Target, a YbaB/EbfC family nucleoid-associated protein: MFGKMGDMLGKLQEMKQKADEIKSKLDGIVLKMEGAGGDIKIEITGNKKVKNIQIASALQHGSKEELEEQLTVTMNKAIEAADKLNEEEMKKAAGGLLPGM

Starting design, an 87-residue minibinder: SSAEEAALAELAERLENMLEALFALIGYSRRENGGVSEDESNLIRVIYEQIGEKLDAARRVASPETLRLIDRASRLRRRVRRALAAQ

Here is the predicted structure of the unmutated complex.
Amino acid sequence: MFGKMGDMLGKLQEMKQKADEIKSKLDGIVLKMEGAGGDIKIEITGNKKVKNIQIASALQHGSKEELEEQLTVTMNKAIEAADKLNEEEMKKAAGGLLPGM
Amino acid sequence: SSAEEAALAELAERLENMLEALFALIGYSRRENGGVSEDESNLIRVIYEQIGEKLDAARRVASPETLRLIDRASRLRRRVRRALAAQ
Repeated sequence: MFGKMGDMLGKLQEMKQKADEIKSKLDGIVLKMEGAGGDIKIEITGNKKVKNIQIASALQHGSKEELEEQLTVTMNKAIEAADKLNEEEMKKAAGGLLPGM
Repeated sequence: SSAEEAALAELAERLENMLEALFALIGYSRRENGGVSEDESNLIRVIYEQIGEKLDAARRVASPETLRLIDRASRLRRRVRRALAAQ
């Protein structure tokens, strides 16, 4: 009884701690994404916090519609990269938690 | 072989134990915290998916006796999935 109860509580605590570790790790990873041939640069964390956006002068002074389109494409690219990183980290952590692995 | 079959049975039982822990975590968190956090939910989802892959692989090579253990774990996995989706 005590062994099974203690083992279950330990697994629950390990799960919670692992989820917190992944969140902290992803907060510390910054992806540098580019769009519009390098004219848009976005820095985004693994938790999808945008840290920086840089837009080249030529694009700033060009078509409003082109800027809006290219920024949208680049942001979606950044979000997808962050999601992929999150999934990869979750898979690594899950592998370490599974019995017999 | 017999050793390989014993290893499959042990894997199925250990995977079932993990699924029991996941189910308990989801239930506890619903009662105490309004559900698991987004980060916990994502980790649980990936874990039960990987468990599913391991159970599927084991099913392809298991004897009828070991299949009973795998089927039991598979039923618990579906309960975990439903519990996670319901929160």

The site comprised two helical stretches of the target, around Met15 and Met90, with nearby loops and the tail from Leu98 to Met101. The binder approached it with its first two helices. All structures, gains, losses and ties described here were computed, not measured. Each mutant was compared with its parent, the best design up to that point.

## Mutant 1

Changing binder Lys54 to Leu, in helix 2, gave a large predicted loss. The lysine had rested against target Met101, whereas the mutant could not be placed reliably on the target. That contact alone did not explain so severe an effect.

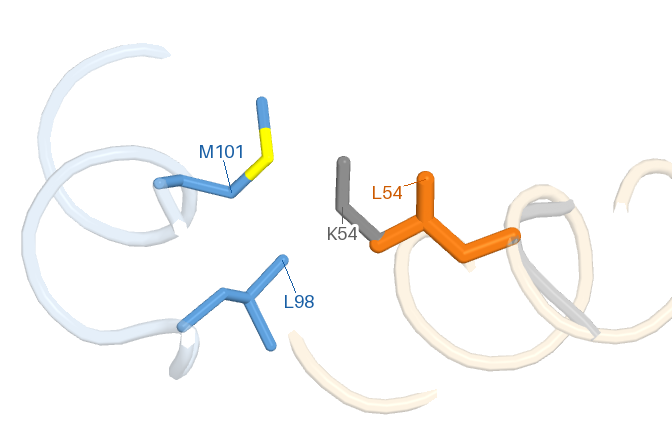
Lys54 to Leu, laid onto the parent's pose near target Leu98 and Met101, with the old side chain gray, the new one orange and target residues blue. Dashes in these pictures mark polar contacts in a single prediction; the text follows the consensus of the predictions, so the two can differ.

## Mutant 2

With Leu25 to Phe in helix 1 and Asp39 to Asn in helix 2, the binder outperformed its parent in silico. Phe25 kept the leucine's contacts with target Leu12 and Met15 and reached Lys16. Asn39 stayed against target Lys23, adding contact with Met90 and a hydrogen bond to Asn47. A neutral amide may have suited this partly nonpolar spot better than a carboxylate, although neither substitution was tested alone. This mutant became the parent.

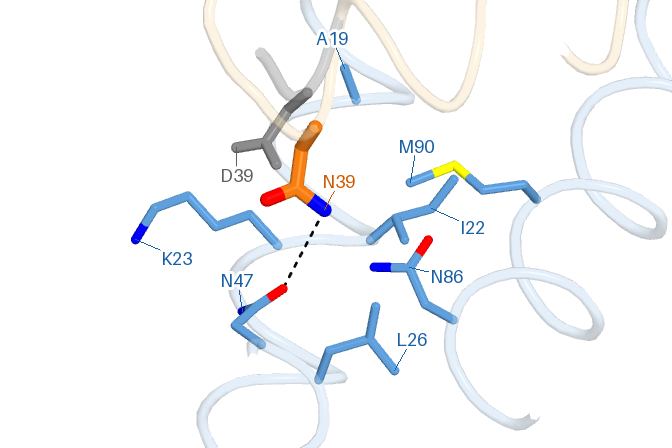
Asp39 to Asn, with target Lys23, Asn47 and Met90.

## Mutant 3

Glu40 to Ile, in helix 2, left the ranking about the same. The glutamate had formed a salt bridge with target Lys16 but also lay near Asp20, a like charge. Isoleucine only grazed the target, so the lost attraction and relieved repulsion may have cancelled.

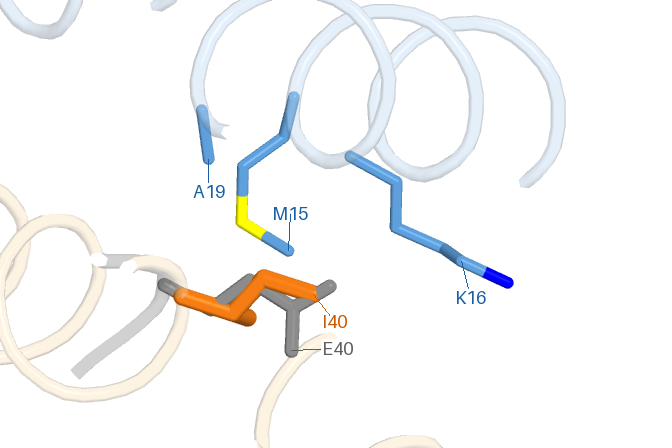
Glu40 to Ile, with target Met15, Lys16 and Ala19.

## Mutant 4

The predicted effect of Glu38 to Tyr with Val46 to Asp, both in helix 2, was negative. Tyr38 gave up a salt bridge to target Lys48 for glancing contacts. Asp46 still lay against target Met90 and Lys91, but brought a negative charge near Glu87. Either change could have been responsible.

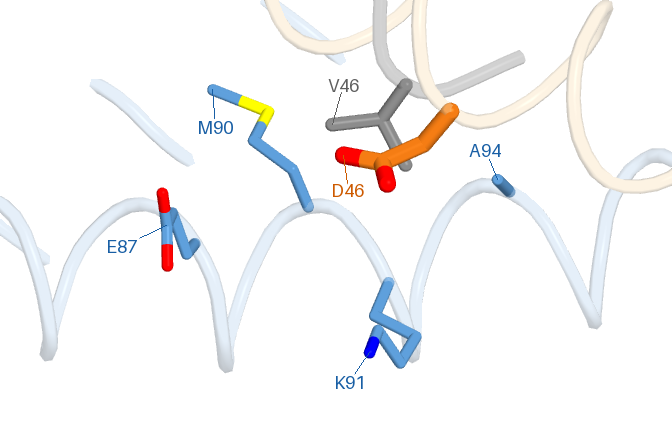
Val46 to Asp, with target Glu87, Met90 and Lys91.

## Mutant 5

Leu43 to Asn with Gln50 to Leu, both in helix 2, ranked far worse. In the parent, Leu43 nestled among target Lys18, Ala19 and Met90, and Gln50 touched target Leu98. The mutant had no dependable modelled position. A polar group in the leucine's greasy niche was a plausible cause, but was not isolated.

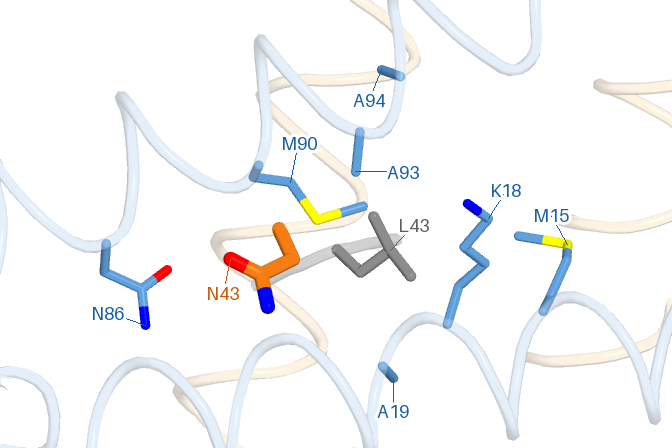
Leu43 to Asn, with target Lys18, Ala19 and Met90.

## Mutant 6

Leu43 to Ile alone was predicted to bind much more weakly, and its placement was likewise uncertain. Isoleucine is as hydrophobic as leucine but branches closer to the backbone, which suggested that the niche by target Ala19 and Met90 demanded a particular shape.

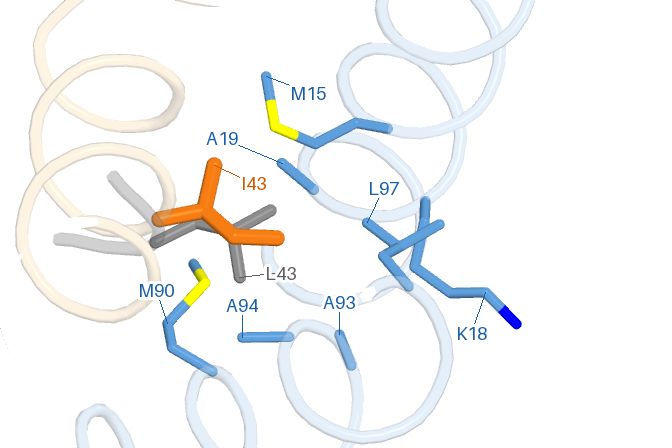
Leu43 to Ile, with target Lys18, Ala19 and Met90.

## Mutant 7

Phe25 to Leu with Asn39 to Gln produced no clear predicted change. Leu25 touched the same target residues as the ring had, while Gln39 kept the hydrogen bond to target Asn47 and reached Ala19. The aromatic ring thus appeared dispensable.

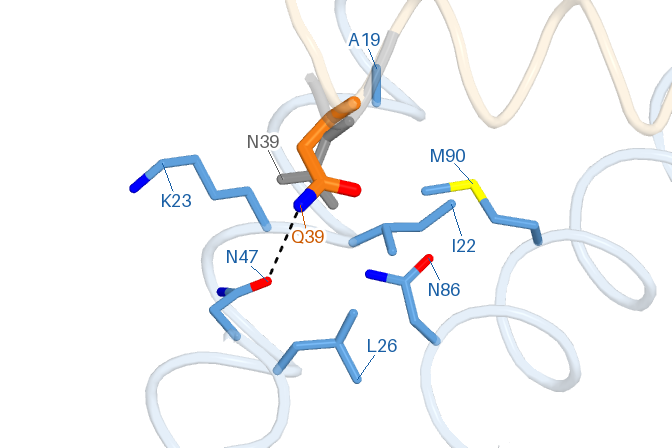
Asn39 to Gln, with target Ala19, Lys23, Asn47 and Met90.

## Mutant 8

Leu15 to Met in helix 1, combined with Asn39 to Leu, ranked level with the parent. The new methionine added target Leu98 to the existing Pro99 contact. Leu39 traded the hydrogen bond to target Asn47 for nonpolar contact with Ala19 and Ile22, suggesting that this position accepted varied uncharged side chains.

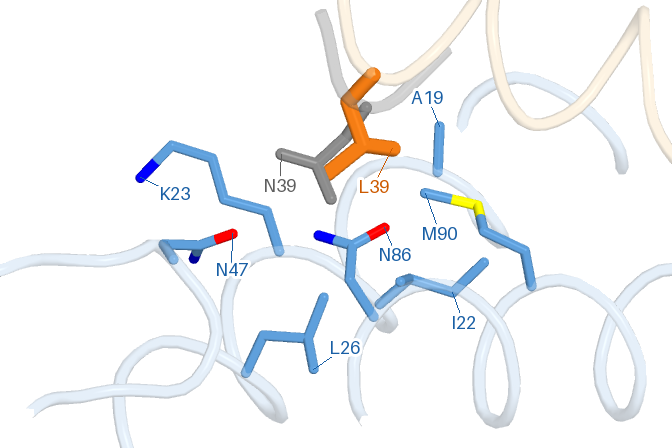
Asn39 to Leu, with target Ala19, Ile22, Asn47 and Met90.

## Mutant 9

On its own, Leu15 to Met was also neutral in silico. The side chain shifted from target Pro99 to Leu98 and Met101, apparently exchanging one hydrophobic contact with the tail for another of similar value.

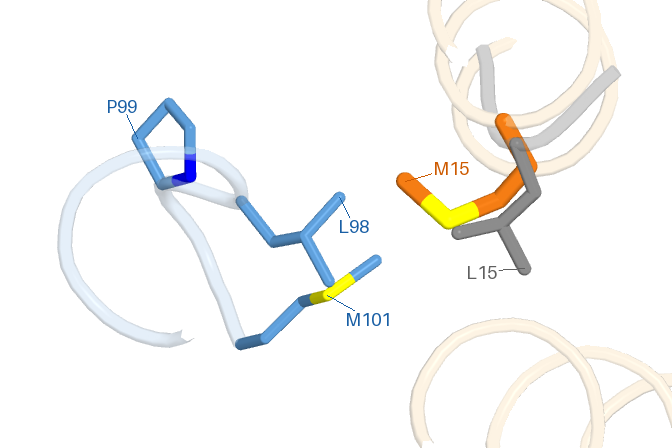
Leu15 to Met, with target Leu98, Pro99 and Met101.

## Mutant 10

A large predicted loss followed Leu43 to Asn with Lys54 to Val. The parent's residues had touched the target around Ala19 and Met90 and at Leu98, respectively, but no trustworthy arrangement emerged for the mutant. Both positions had already proved sensitive, so their effects could not be separated.

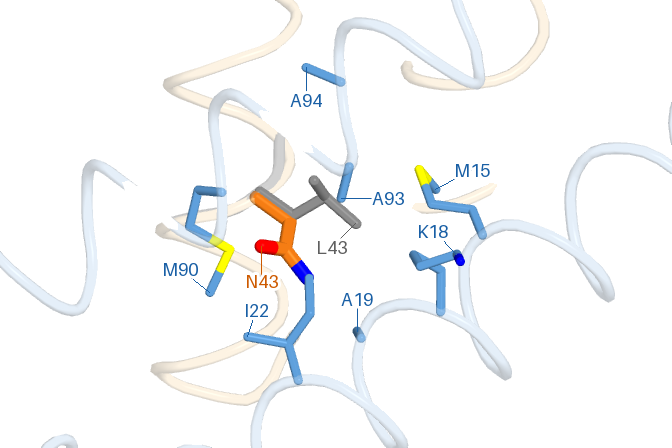
Leu43 to Asn, laid onto the parent's pose among target Lys18, Ala19 and Met90.

## Mutant 11

Leu43 to Met with Ile51 to Leu, both in helix 2, underperformed in silico. Met43 retained the leucine's contacts and extended to target Met15 and Ala93, while Leu51 stayed against target Leu98. These contacts did not account for the loss.

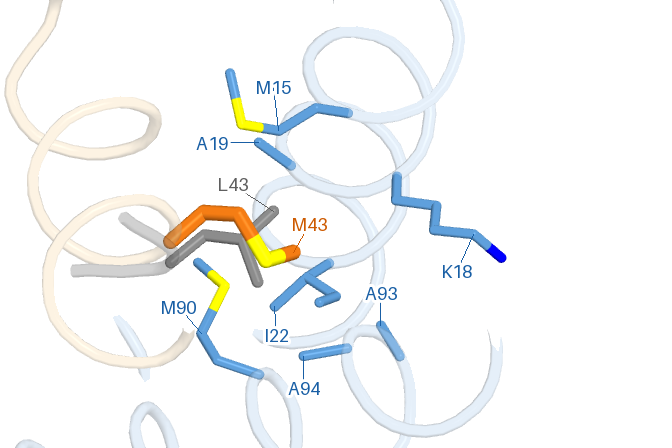
Leu43 to Met, with target Met15, Ala19, Met90 and Ala93.

## Mutant 12

Phe25 to Ile made little difference to the ranking. Isoleucine held on to target Leu12 and Met15 and exchanged Lys16 for Met8. This patch seemed to accept hydrophobic side chains of several shapes.

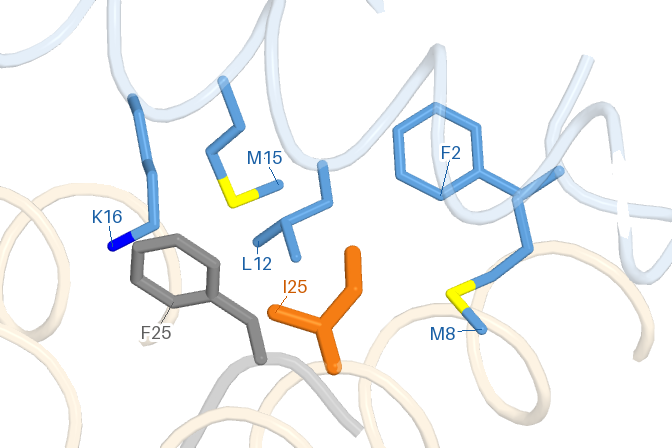
Phe25 to Ile, with target Met8, Leu12, Met15 and Lys16.

## Mutant 13

Leu22 to Ala, in helix 1, gave a large predicted gain. The leucine had pressed against target Met15, which the alanine only brushed. Elsewhere, binder Leu11 and Met18 gained contact with target Pro99 and Leu98, respectively, and binder Asn39 formed a hydrogen bond to target Asn86. Removing bulk may have let the helices settle more favorably on the target. This mutant became the parent.

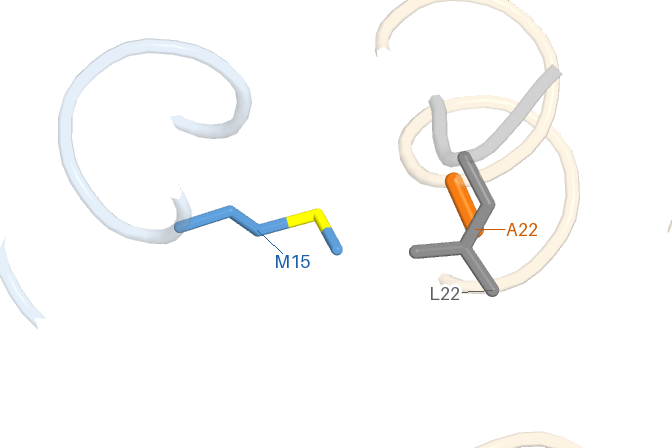
Leu22 to Ala, with target Met15.

## Mutant 14

Glu20 to Leu with Ala22 to Leu, both in helix 1, ranked worse. Leu20 lost the glutamate's salt bridge to target Lys4 and scarcely reached the surface. Leu22 again leaned on target Met15, and the newly acquired links to Pro99 and Asn86 from binder Leu11 and Asn39 disappeared, consistent with renewed crowding.

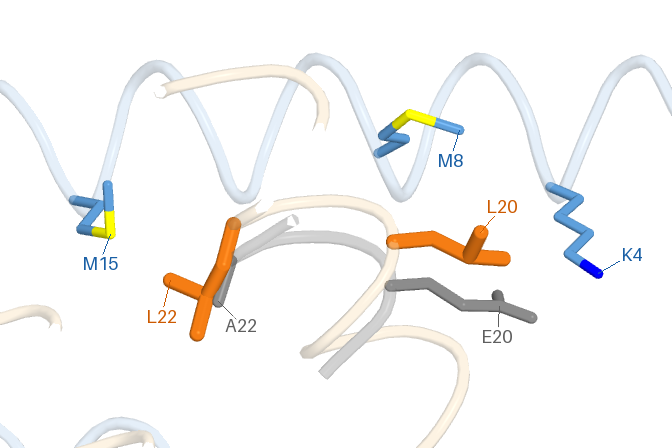
Glu20 to Leu and Ala22 to Leu, with target Lys4, Met8 and Met15.

## Mutant 15

The binder carrying Glu20 to Leu and, in helix 2, Asn42 to Ser was predicted to bind more weakly. The salt bridge to target Lys4 was again absent. The shorter Ser42 still touched target Met90 but lacked the asparagine's hydrogen bond to Asn86. Either missing polar interaction could have mattered.

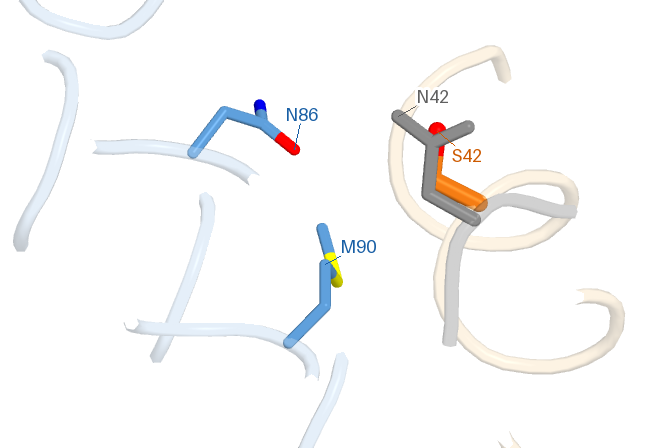
Asn42 to Ser, with target Asn86 and Met90.

## Mutant 16

For Val46 to Trp, the predicted effect was strongly negative. Tryptophan kept contact with target Met90 and Lys91 but exchanged Ala94 for Glu87, and the salt bridge from binder Arg45 to that glutamate was lost. The large indole probably disturbed the local fit.

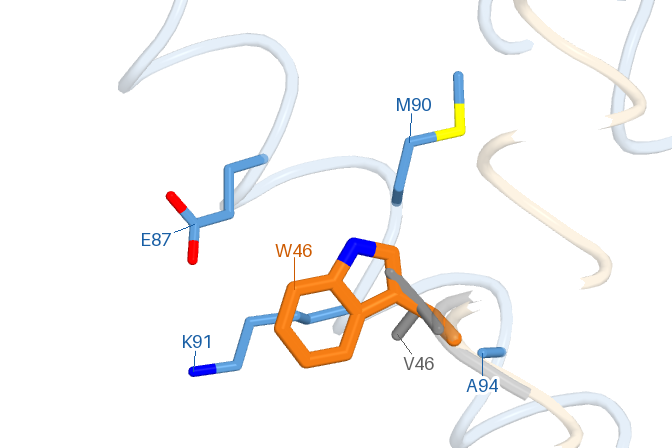
Val46 to Trp, with target Glu87, Met90, Lys91 and Ala94.

## Mutant 17

Tyr28 to Glu in helix 1, together with Val46 to His, was predicted to bind more tightly. Tyr28 had made no consistent target contact, whereas Glu28 formed a salt bridge with target Lys16. His46 stayed against target Met90 and Lys91 and hydrogen-bonded to Glu87, with the binder's Arg45 salt bridge intact. Both substitutions complemented nearby charges, but neither could be credited alone. Both were kept.

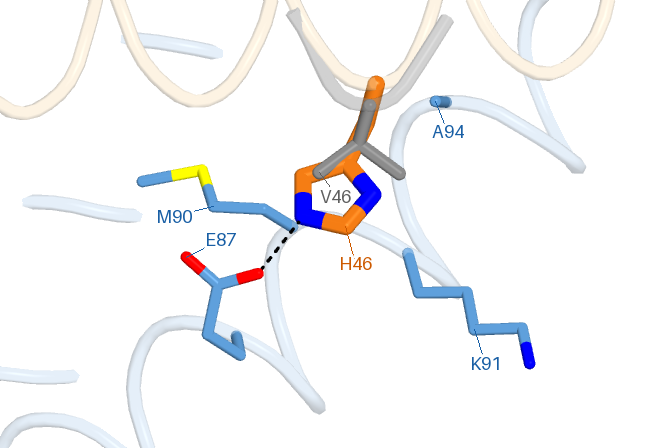
Val46 to His, with target Glu87, Met90 and Lys91.

## Final design

Mutant 17 was the best design overall and ranked far better than the start, with a confidently modelled interface. It carried Leu22 to Ala, Leu25 to Phe, Tyr28 to Glu, Asp39 to Asn and Val46 to His.

Final sequence: SSAEEAALAELAERLENMLEAAFAFIGESRRENGGVSENESNLIRHIYEQIGEKLDAARRVASPETLRLIDRASRLRRRVRRALAAQ

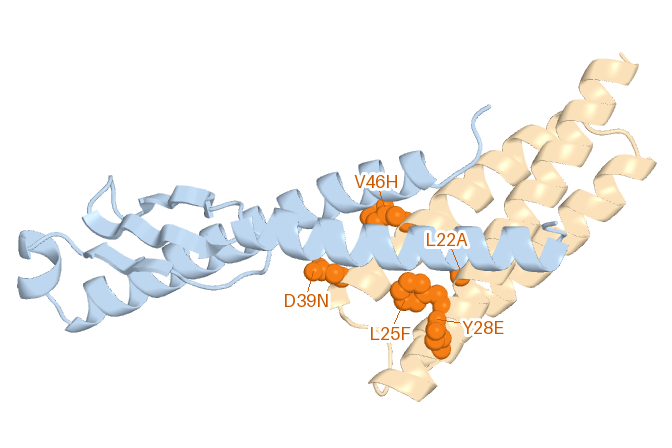
The final complex, with the target pale blue, the binder pale orange and side chains that differ from the start as orange spheres.

## What the predictions favored

The predictions favored a hydrophobic center built on binder Leu43, seated between the target's helices around Ala19 and Met90. Binder Met18 and Ile47 covered target Met15, while Gln50, Ile51 and Lys54 met target Leu98. Position 22 did best with a small side chain. Position 25 accepted Phe, Leu or Ile, and position 15 accepted Leu or Met.

Around this center, the best-ranked design had uncharged residues at binder positions 39 and 42, hydrogen-bonding to target Asn86. Its acidic Glu28 and Glu38 paired with target Lys16 and Lys48, and its Arg45 and His46 engaged target Glu87.

The clearest changes to avoid were replacing Leu43, even with Ile, making Lys54 aliphatic, and placing Leu at position 22 or Trp at 46. Asp at 46 and the loss of Glu20, Glu38 or Asn42 also accompanied predicted losses, though only in paired substitutions.